The target is an EndoU domain-containing protein from Bacillus cereus.

Target sequence: MRRNRLIGFELEIKVLQVCEVNPENGVYRAKVKVGDQVKGAPSTFFPNDWSRTEVLKAIEEAYGNARFQAGSSNAYIGVTSNGMKIRMFLTPNRKIILAFPIYKR

Starting nanobody, numbered sequentially along the chain: QVKLEESGGGLVQAGGSLRLSCAASGSDFSDYTMGWFRQAPGKEREFVADILVYYNTTYYADSVKGRFTIYRDNYKNTVYLQMNSLKPEDTAVYYCNAKDPESFESYWGQGTQVTVSS

Here is the predicted structure of the unmutated complex.
């Protein structure tokens, strides 16, 4: 199964059920299992037909213009050239530990 | 329903230690940010520490760095705040918080009093 969320994940994420798909850009939300436990809320994923290279490129684009989100300790939002918003969580050393697209209906 | 249950507060002498616990139930929080905020009388609520639970990545306010340690247990859904070298200025109500990384929707506990006497 593809990993359509970048990084820091040492544990397996398994998609249980796709809930919503944005038809314009293919970003989707799905019910997931993280390790052995079902997550209580859906997670958002890059389009299922994207390669790992496409995911990493999009994250790199968004990182280049990312702005800190007030109210968080380490969350940032950036935007790709085609308008996809990506939320990233960074370490104090500015390394990305988690990144996923923001679902837009 | 989602519940956060805090424990471990109390009265302690300056220089002493306490460990706060926050047990979450009603949902899995492994990909949430969980943490602690505190509010002293007449002051605004301030950030103390949090952990992105699944990634075990921690962050601390400057005022507690080196004295407080946030960590999760191996049984999931419980987060601890070990507070060492406590000072009178650490006196506050401590609130557990769980925040969804996608929506930033927050869940709050009822708070536990920590009082540090000189």
């Amino acid at each position: 199964m593809r990993r359509n969320r970048l990084i820091g994940f040492e544990l397996e994420i398994k998609v249980l059920q796709v809930c919503e798909v944005n038809p314009e850009n293919g970003v989707y939300r799905a019910k997931v299992k993280v390790g052995d436990q079902v997550k209580g809320a859906p997670s958002t994923f890059f389009p299922n037909d994207w390669s790992r290279t496409e995911v990493l490129k999009a994250i790199e684009e968004a990182y280049g213009n990312a702005r800190f989100q007030a109210g968080s300790s380490n969350a940032y939002i950036g935007v790709t050239s085609n308008g996809m918003k990506i939320r990233m969580f960074l370490t104090p050393n500015r390394k990305i530990i988690l990144a996923f697209p923001i679902y837009k209906r | 329903q989602v519940k956060l249950e805090e424990s471990g507060g109390g009265l302690v002498q300056a220089g002493g230690s306490l460990r706060l616990s926050c047990a979450a139930s009603g949902s899995d929080f492994s990909d949430y940010t969980m943490g602690w905020f505190r509010q002293a009388p007449g002051k605004e609520r301030e950030f103390v520490a949090d952990i992105l639970v699944y990634y075990n990545t921690t962050y601390y306010a400057d005022s507690v760095k080196g004295r407080f340690t946030i960590y999760r247990d191996n049984y999931k859904n419980t987060v601890y705040l070990q507070m060492n070298s406590l000072k009178p200025e650490d006196t506050a109500v401590y609130y557990c918080n769980a925040k969804d990384p996608e929506s930033f929707e927050s869940y709050w506990g009822q708070g536990t009093q920590v009082t540090v006497s000189s």

All structures and binding effects here are computed, not measured.

Q: What happens on changing the binder's aspartate 31 to glycine, aspartate 50 to leucine and tyrosine 59 to phenylalanine?

A: Predicted affinity decreases sharply, with no reliable bound structure. The new side chains cannot make Asp31's salt bridge to target Lys39, or the hydrogen bonds from Asp50 to target Ser73 and Tyr59 to the target's Leu90 backbone. The starting design remains the current lead.

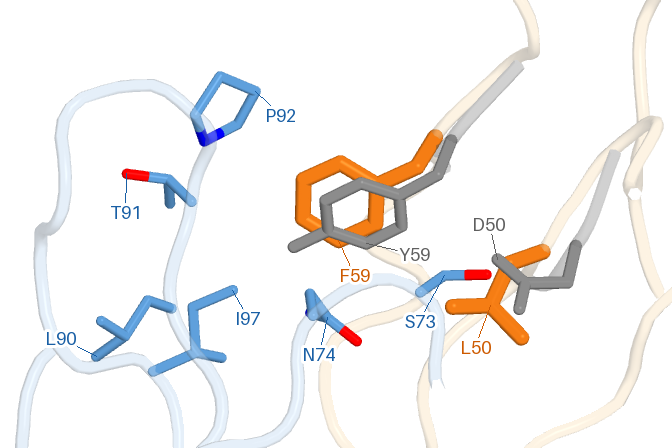
Tyrosine 59 to phenylalanine and aspartate 50 to leucine near target Ser73 and Leu90, with old side chains gray, new ones orange and target residues blue. The close-ups each come from a single predicted structure, whose polar contacts are dashed; only those that persist from model to model count as bonds in the text.

Q: What about tyrosine 55 to valine, tyrosine 59 to lysine, serine 103 to asparagine and phenylalanine 104 to tryptophan?

A: This design is predicted to bind more weakly, and its placement is uncertain. It gives up the rings resting against target Phe9 and Leu98 (Tyr55) and Pro92 (Tyr59), though no change can be singled out.

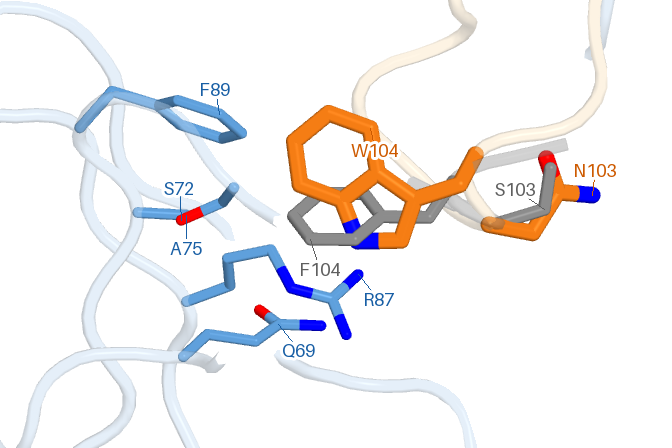
Phenylalanine 104 to tryptophan and serine 103 to asparagine near target Gln69 and Arg87.

Q: How does aspartate 28 to leucine fare with aspartate 50 to tyrosine, tyrosine 55 to methionine and aspartate 100 to serine?

A: Predicted affinity decreases steeply, leaving no trustworthy complex. Asp50's bond to target Ser73 and Tyr55's ring are both sacrificed again, and either could matter.

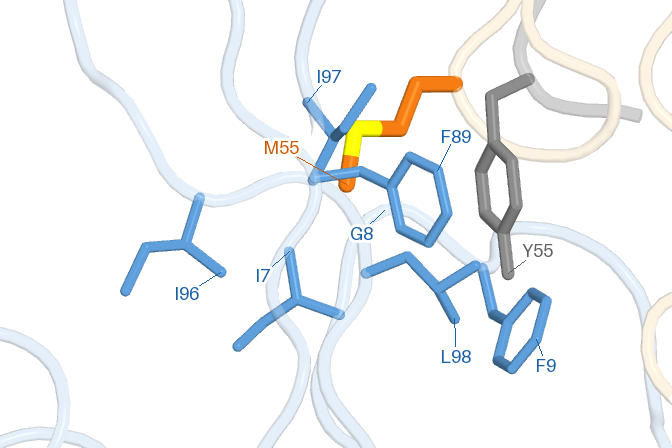
Tyrosine 55 to methionine, overlaid on the earlier pose, near target Phe9 and Leu98.

Q: And leucine 52 to phenylalanine, tyrosine 54 to asparagine, threonine 57 to leucine and glutamate 102 to valine?

A: The binder is expected to bind more weakly, in no clear orientation. Valine cannot replace Glu102's salt bridges to target Arg5 and Arg29. The changes also disturb greasy contacts, between Leu52 and target Phe89 and between Tyr54 and target Phe9.

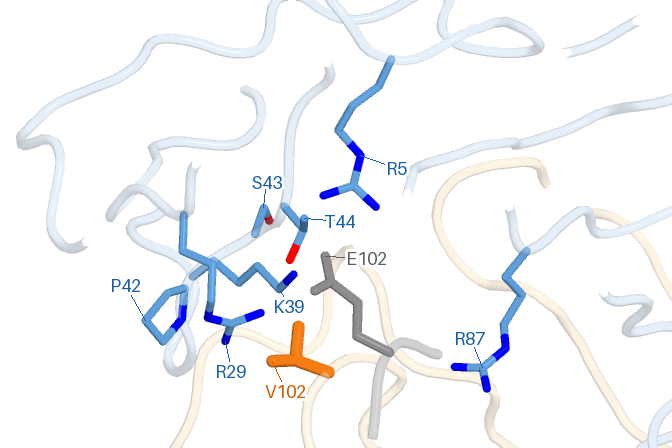
Glutamate 102 to valine, overlaid on the earlier pose, near target Arg5, Arg29 and Thr44.

Q: What follows from aspartate 50 to leucine, tyrosine 54 to arginine, proline 101 to valine and phenylalanine 104 to leucine?

A: A large decrease in predicted affinity, without a dependable structure. Arginine brings charge where Tyr54 met the target's nonpolar Phe9 and Leu11, but the other changes could equally be responsible.

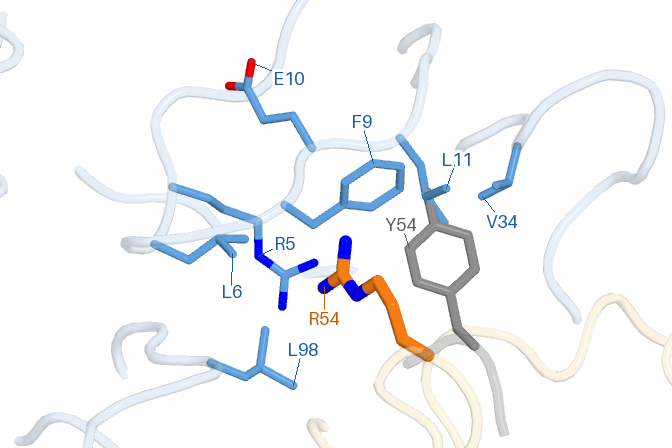
Tyrosine 54 to arginine near target Arg5, Phe9 and Leu11.

Q: What does lysine 99 to tyrosine do alone?

A: It is predicted to bind far more weakly, and the pose becomes unreliable. Lys99 donated a hydrogen bond to the target's Gly71 backbone, which probably suits a flexible, positive side chain better than a rigid ring.

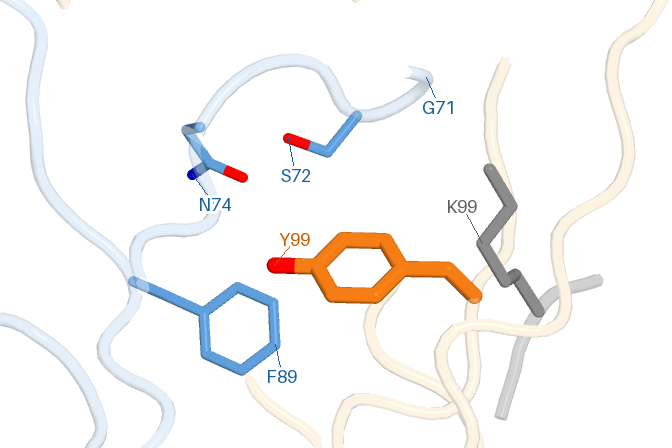
Lysine 99 to tyrosine near target Gly71 and Ser72.

Q: How about tyrosine 55 to tryptophan, tyrosine 59 to threonine and phenylalanine 104 to histidine?

A: Predicted affinity decreases greatly, with no convincing complex. Each change reshapes an aromatic contact, including Phe104's fit against target Ala75 and Arg87, so the cause is unresolved.

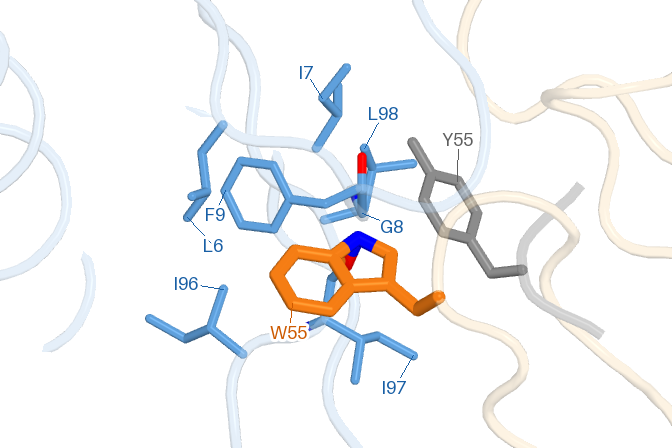
Tyrosine 55 to tryptophan near target Ile7, Phe9 and Leu98.

Q: What comes of tyrosine 54 to glutamate, glutamate 102 to aspartate and phenylalanine 104 to tyrosine?

A: The design is predicted to bind more weakly, its position uncertain. The shorter Asp102 may not reach the target's arginines, while Glu54 puts charge at a formerly nonpolar contact.

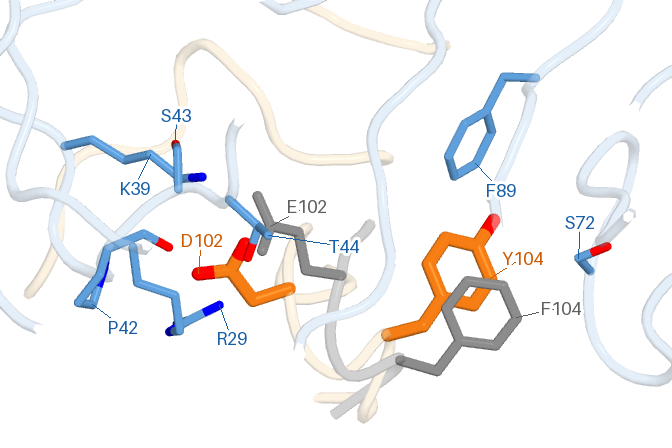
Glutamate 102 to aspartate and phenylalanine 104 to tyrosine, overlaid on the earlier pose, near target Arg29 and Ser72.

Q: What about just phenylalanine 104 to alanine?

A: Predicted affinity decreases sharply, and no firm pose emerges. The ring lay against target Gln69, Ser72, Ala75 and Arg87, a surface that a methyl group presumably cannot cover.

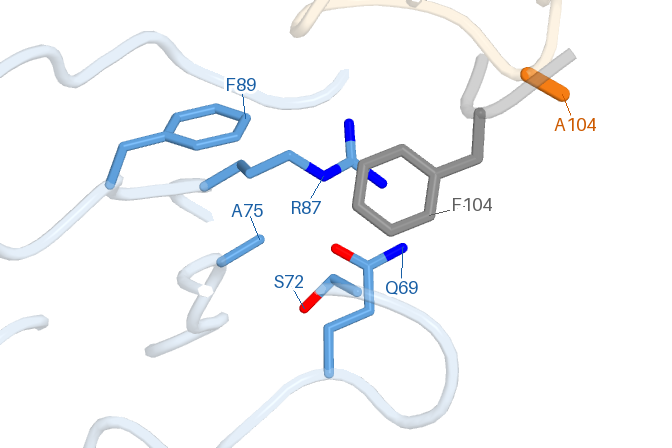
Phenylalanine 104 to alanine near target Gln69, Ala75 and Arg87.

Q: What is the effect of serine 106 to proline?

A: Predicted affinity increases, making this the current lead. Neither residue touches the target consistently, but the binder's Phe104 now also meets target Phe89. Proline restricts the backbone and may steady the CDR3 loop.

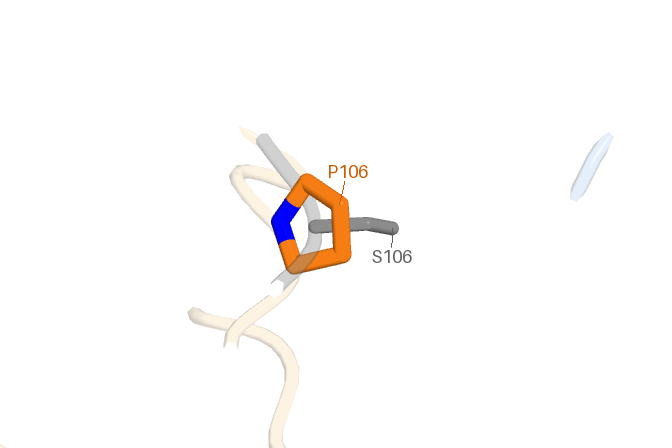
Serine 106 to proline, with no target residue close enough to draw.

Q: With Pro106 in place, what does aspartate 50 to leucine do?

A: The binder is predicted to bind much more weakly, with no credible structure. Leucine cannot hydrogen-bond to target Ser73, the likely reason. This change alone could account for the losses in the earlier designs containing it.

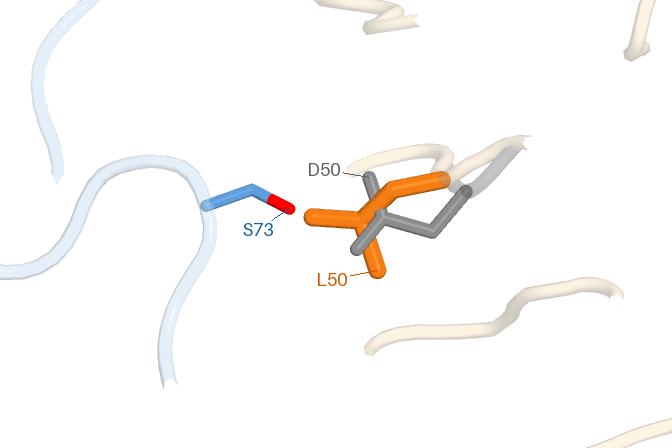
Aspartate 50 to leucine, overlaid on the earlier pose, beside target Ser73.

Q: What about threonine 33 to isoleucine, threonine 57 to serine and proline 101 to valine?

A: This design is predicted to bind more tightly and becomes the current lead. Ile33 presses against target Phe89, which threonine only grazed. Val101 keeps proline's backbone hydrogen bond to target Arg87 and contacts with Phe89 and Phe100, and adds Leu98. Ser57 loosens contact with target Ile97. Fuller hydrophobic coverage plausibly explains the gain, though no change is isolated.

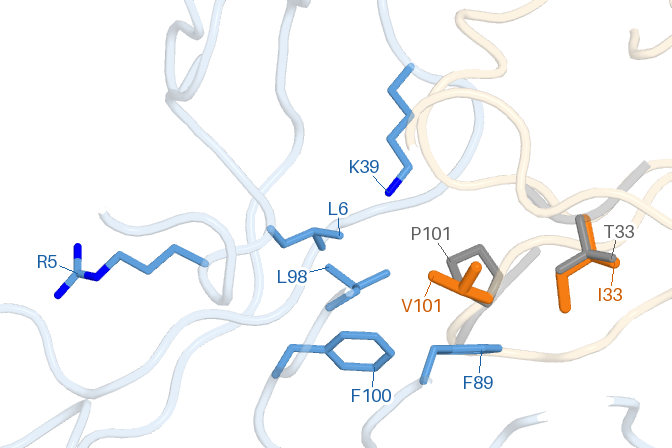
Proline 101 to valine and threonine 33 to isoleucine near target Phe89, Leu98 and Phe100.

Q: How do glycine 26 to valine, isoleucine 33 to valine, tyrosine 55 to proline and phenylalanine 104 to proline fare?

A: Predicted affinity decreases heavily, and the binding mode is unclear. Losing Phe104's ring was costly before. Here Tyr55, which lay against target Ile97 and Leu98, goes too, and the prolines may distort their loops.

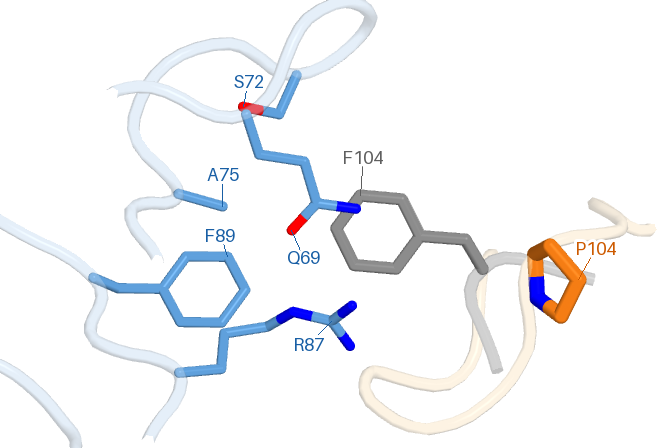
Phenylalanine 104 to proline, overlaid on the earlier pose, near target Arg87 and Phe89.

Q: What happens with valine 101 to tyrosine?

A: Much weaker binding is predicted. The backbone bond to target Arg87 survives, but close contact with target Phe89, Leu98 and Phe100 disappears, and the binder's Ser27 and Asp28 lose contacts too. Tyrosine seems too bulky for a spot that accommodates proline or valine.

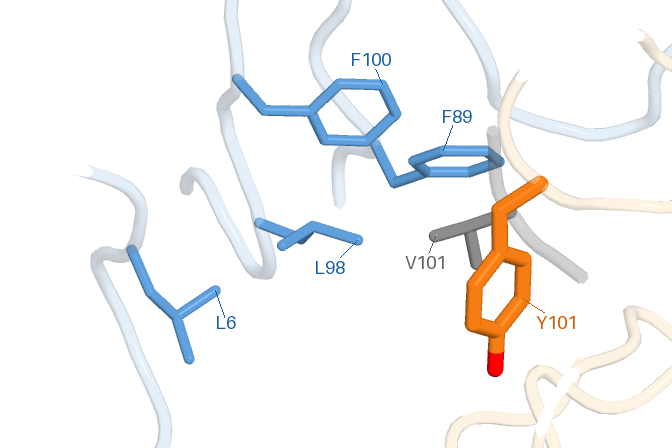
Valine 101 to tyrosine near target Phe89, Leu98 and Phe100.

Q: And aspartate 28 to tyrosine?

A: Predicted affinity decreases. Asp28 nestled against target Val34, Gln37 and Lys39, whereas tyrosine finds no lasting partner. The binder also loses Ser27's hydrogen bond to the target's Gly40 backbone and Asp100's salt bridge to target Lys39. Contacts gained elsewhere apparently do not compensate.

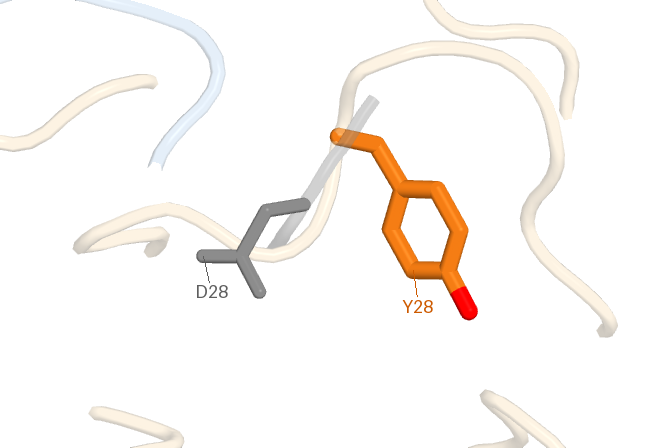
Aspartate 28 to tyrosine, with the old binder overlaid on the new pose and no target residue close enough to draw.

Q: What results from serine 30 to glycine, tyrosine 54 to tryptophan, tyrosine 59 to threonine and lysine 99 to arginine?

A: Predicted affinity increases, and this becomes the current lead. The binder shifts: Trp54 lies against target Val34, Gln37 and Lys39, whereas tyrosine had only skimmed Phe9 and Glu10. Arg99 hydrogen-bonds to the target's Gly71 backbone, which lysine was by now just brushing. Thr59 trades tyrosine's contacts for a hydrogen bond to target Asn74, and Gly30 lightly touches target Ala41. The broader ring and new bonds may outweigh contacts lost at the binder's Ser27 and Asp28, but the credit belongs to the set.

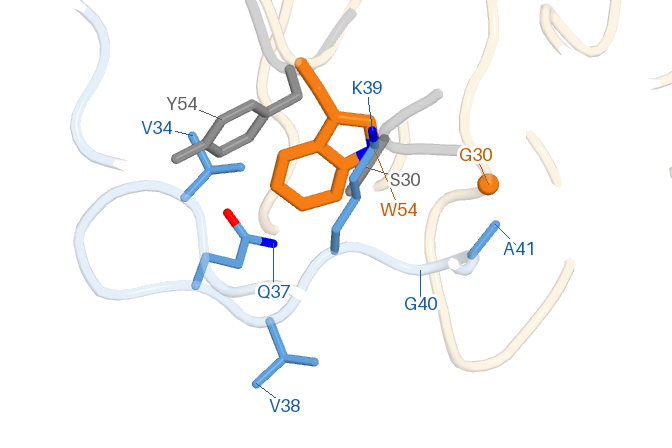
Tyrosine 54 to tryptophan and serine 30 to glycine near target Val34, Gln37 and Lys39, with the old binder overlaid on the new pose.

Q: What about glycine 30 to tyrosine, aspartate 50 to threonine, arginine 99 to tyrosine and glutamate 102 to valine?

A: The design is predicted to bind far more weakly, with no reliable placement. It removes the side chains bonding to target Ser73, Gly71, Arg5 and Arg29, and tyrosine at binder position 99 was already costly alone.

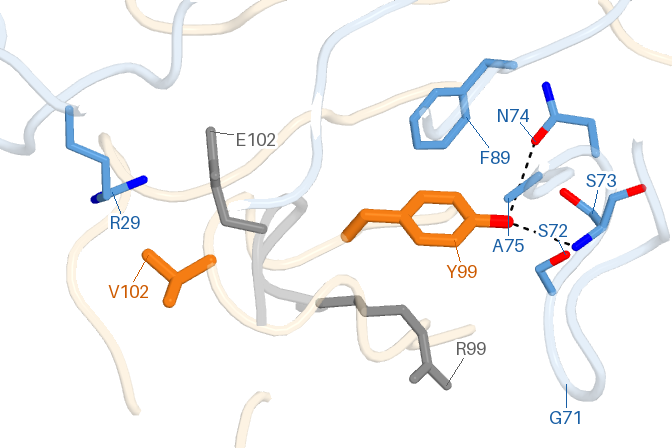
Glutamate 102 to valine and arginine 99 to tyrosine near target Arg29 and Gly71.

The best design overall carries Gly30, Ile33, Trp54, Ser57, Thr59, Arg99, Val101 and Pro106. It is predicted to bind far more tightly than the starting nanobody, with a confidently modelled interface.

Final sequence: QVKLEESGGGLVQAGGSLRLSCAASGSDFGDYIMGWFRQAPGKEREFVADILVWYNSTTYADSVKGRFTIYRDNYKNTVYLQMNSLKPEDTAVYYCNARDVESFEPYWGQGTQVTVSS

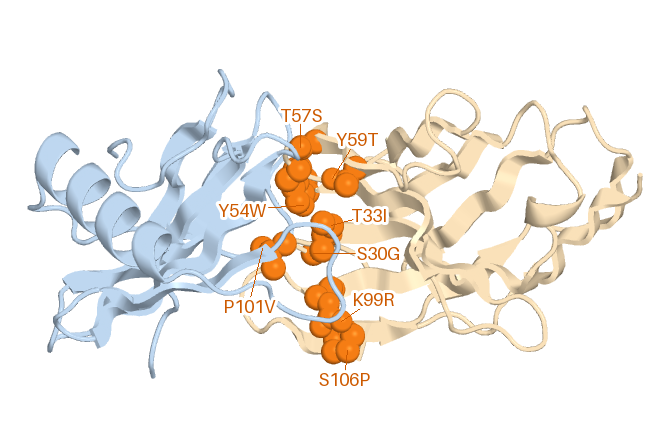
The final complex, with the target pale blue, the binder pale orange and the changed side chains as orange spheres.

The predictions favor a hydrophobic core around target Phe89 and Phe100, covered by the binder's Ile33, Leu52 and a compact residue such as Val101. Beside it they favor rings: Phe104 against target Ala75 and Arg87, Tyr55 against target Phe9 and Leu98, and Trp54 against target Val34 and Lys39. Pro106 appears to help indirectly.

The favored polar partners are Asp50 for target Ser73, a long, positive donor at binder position 99 for the target's Gly71 backbone, Asp31 for target Lys39, and Glu102 for target Arg5, Arg29 and Thr44. Support for Asp31, Glu102, Ile33, Leu52, Trp54 and Tyr55 is less direct, since they only changed in combination. The clearest things to avoid in the binder, each predicted to weaken binding by itself, are leucine at 50, alanine at 104, and tyrosine at 28, 99 or 101.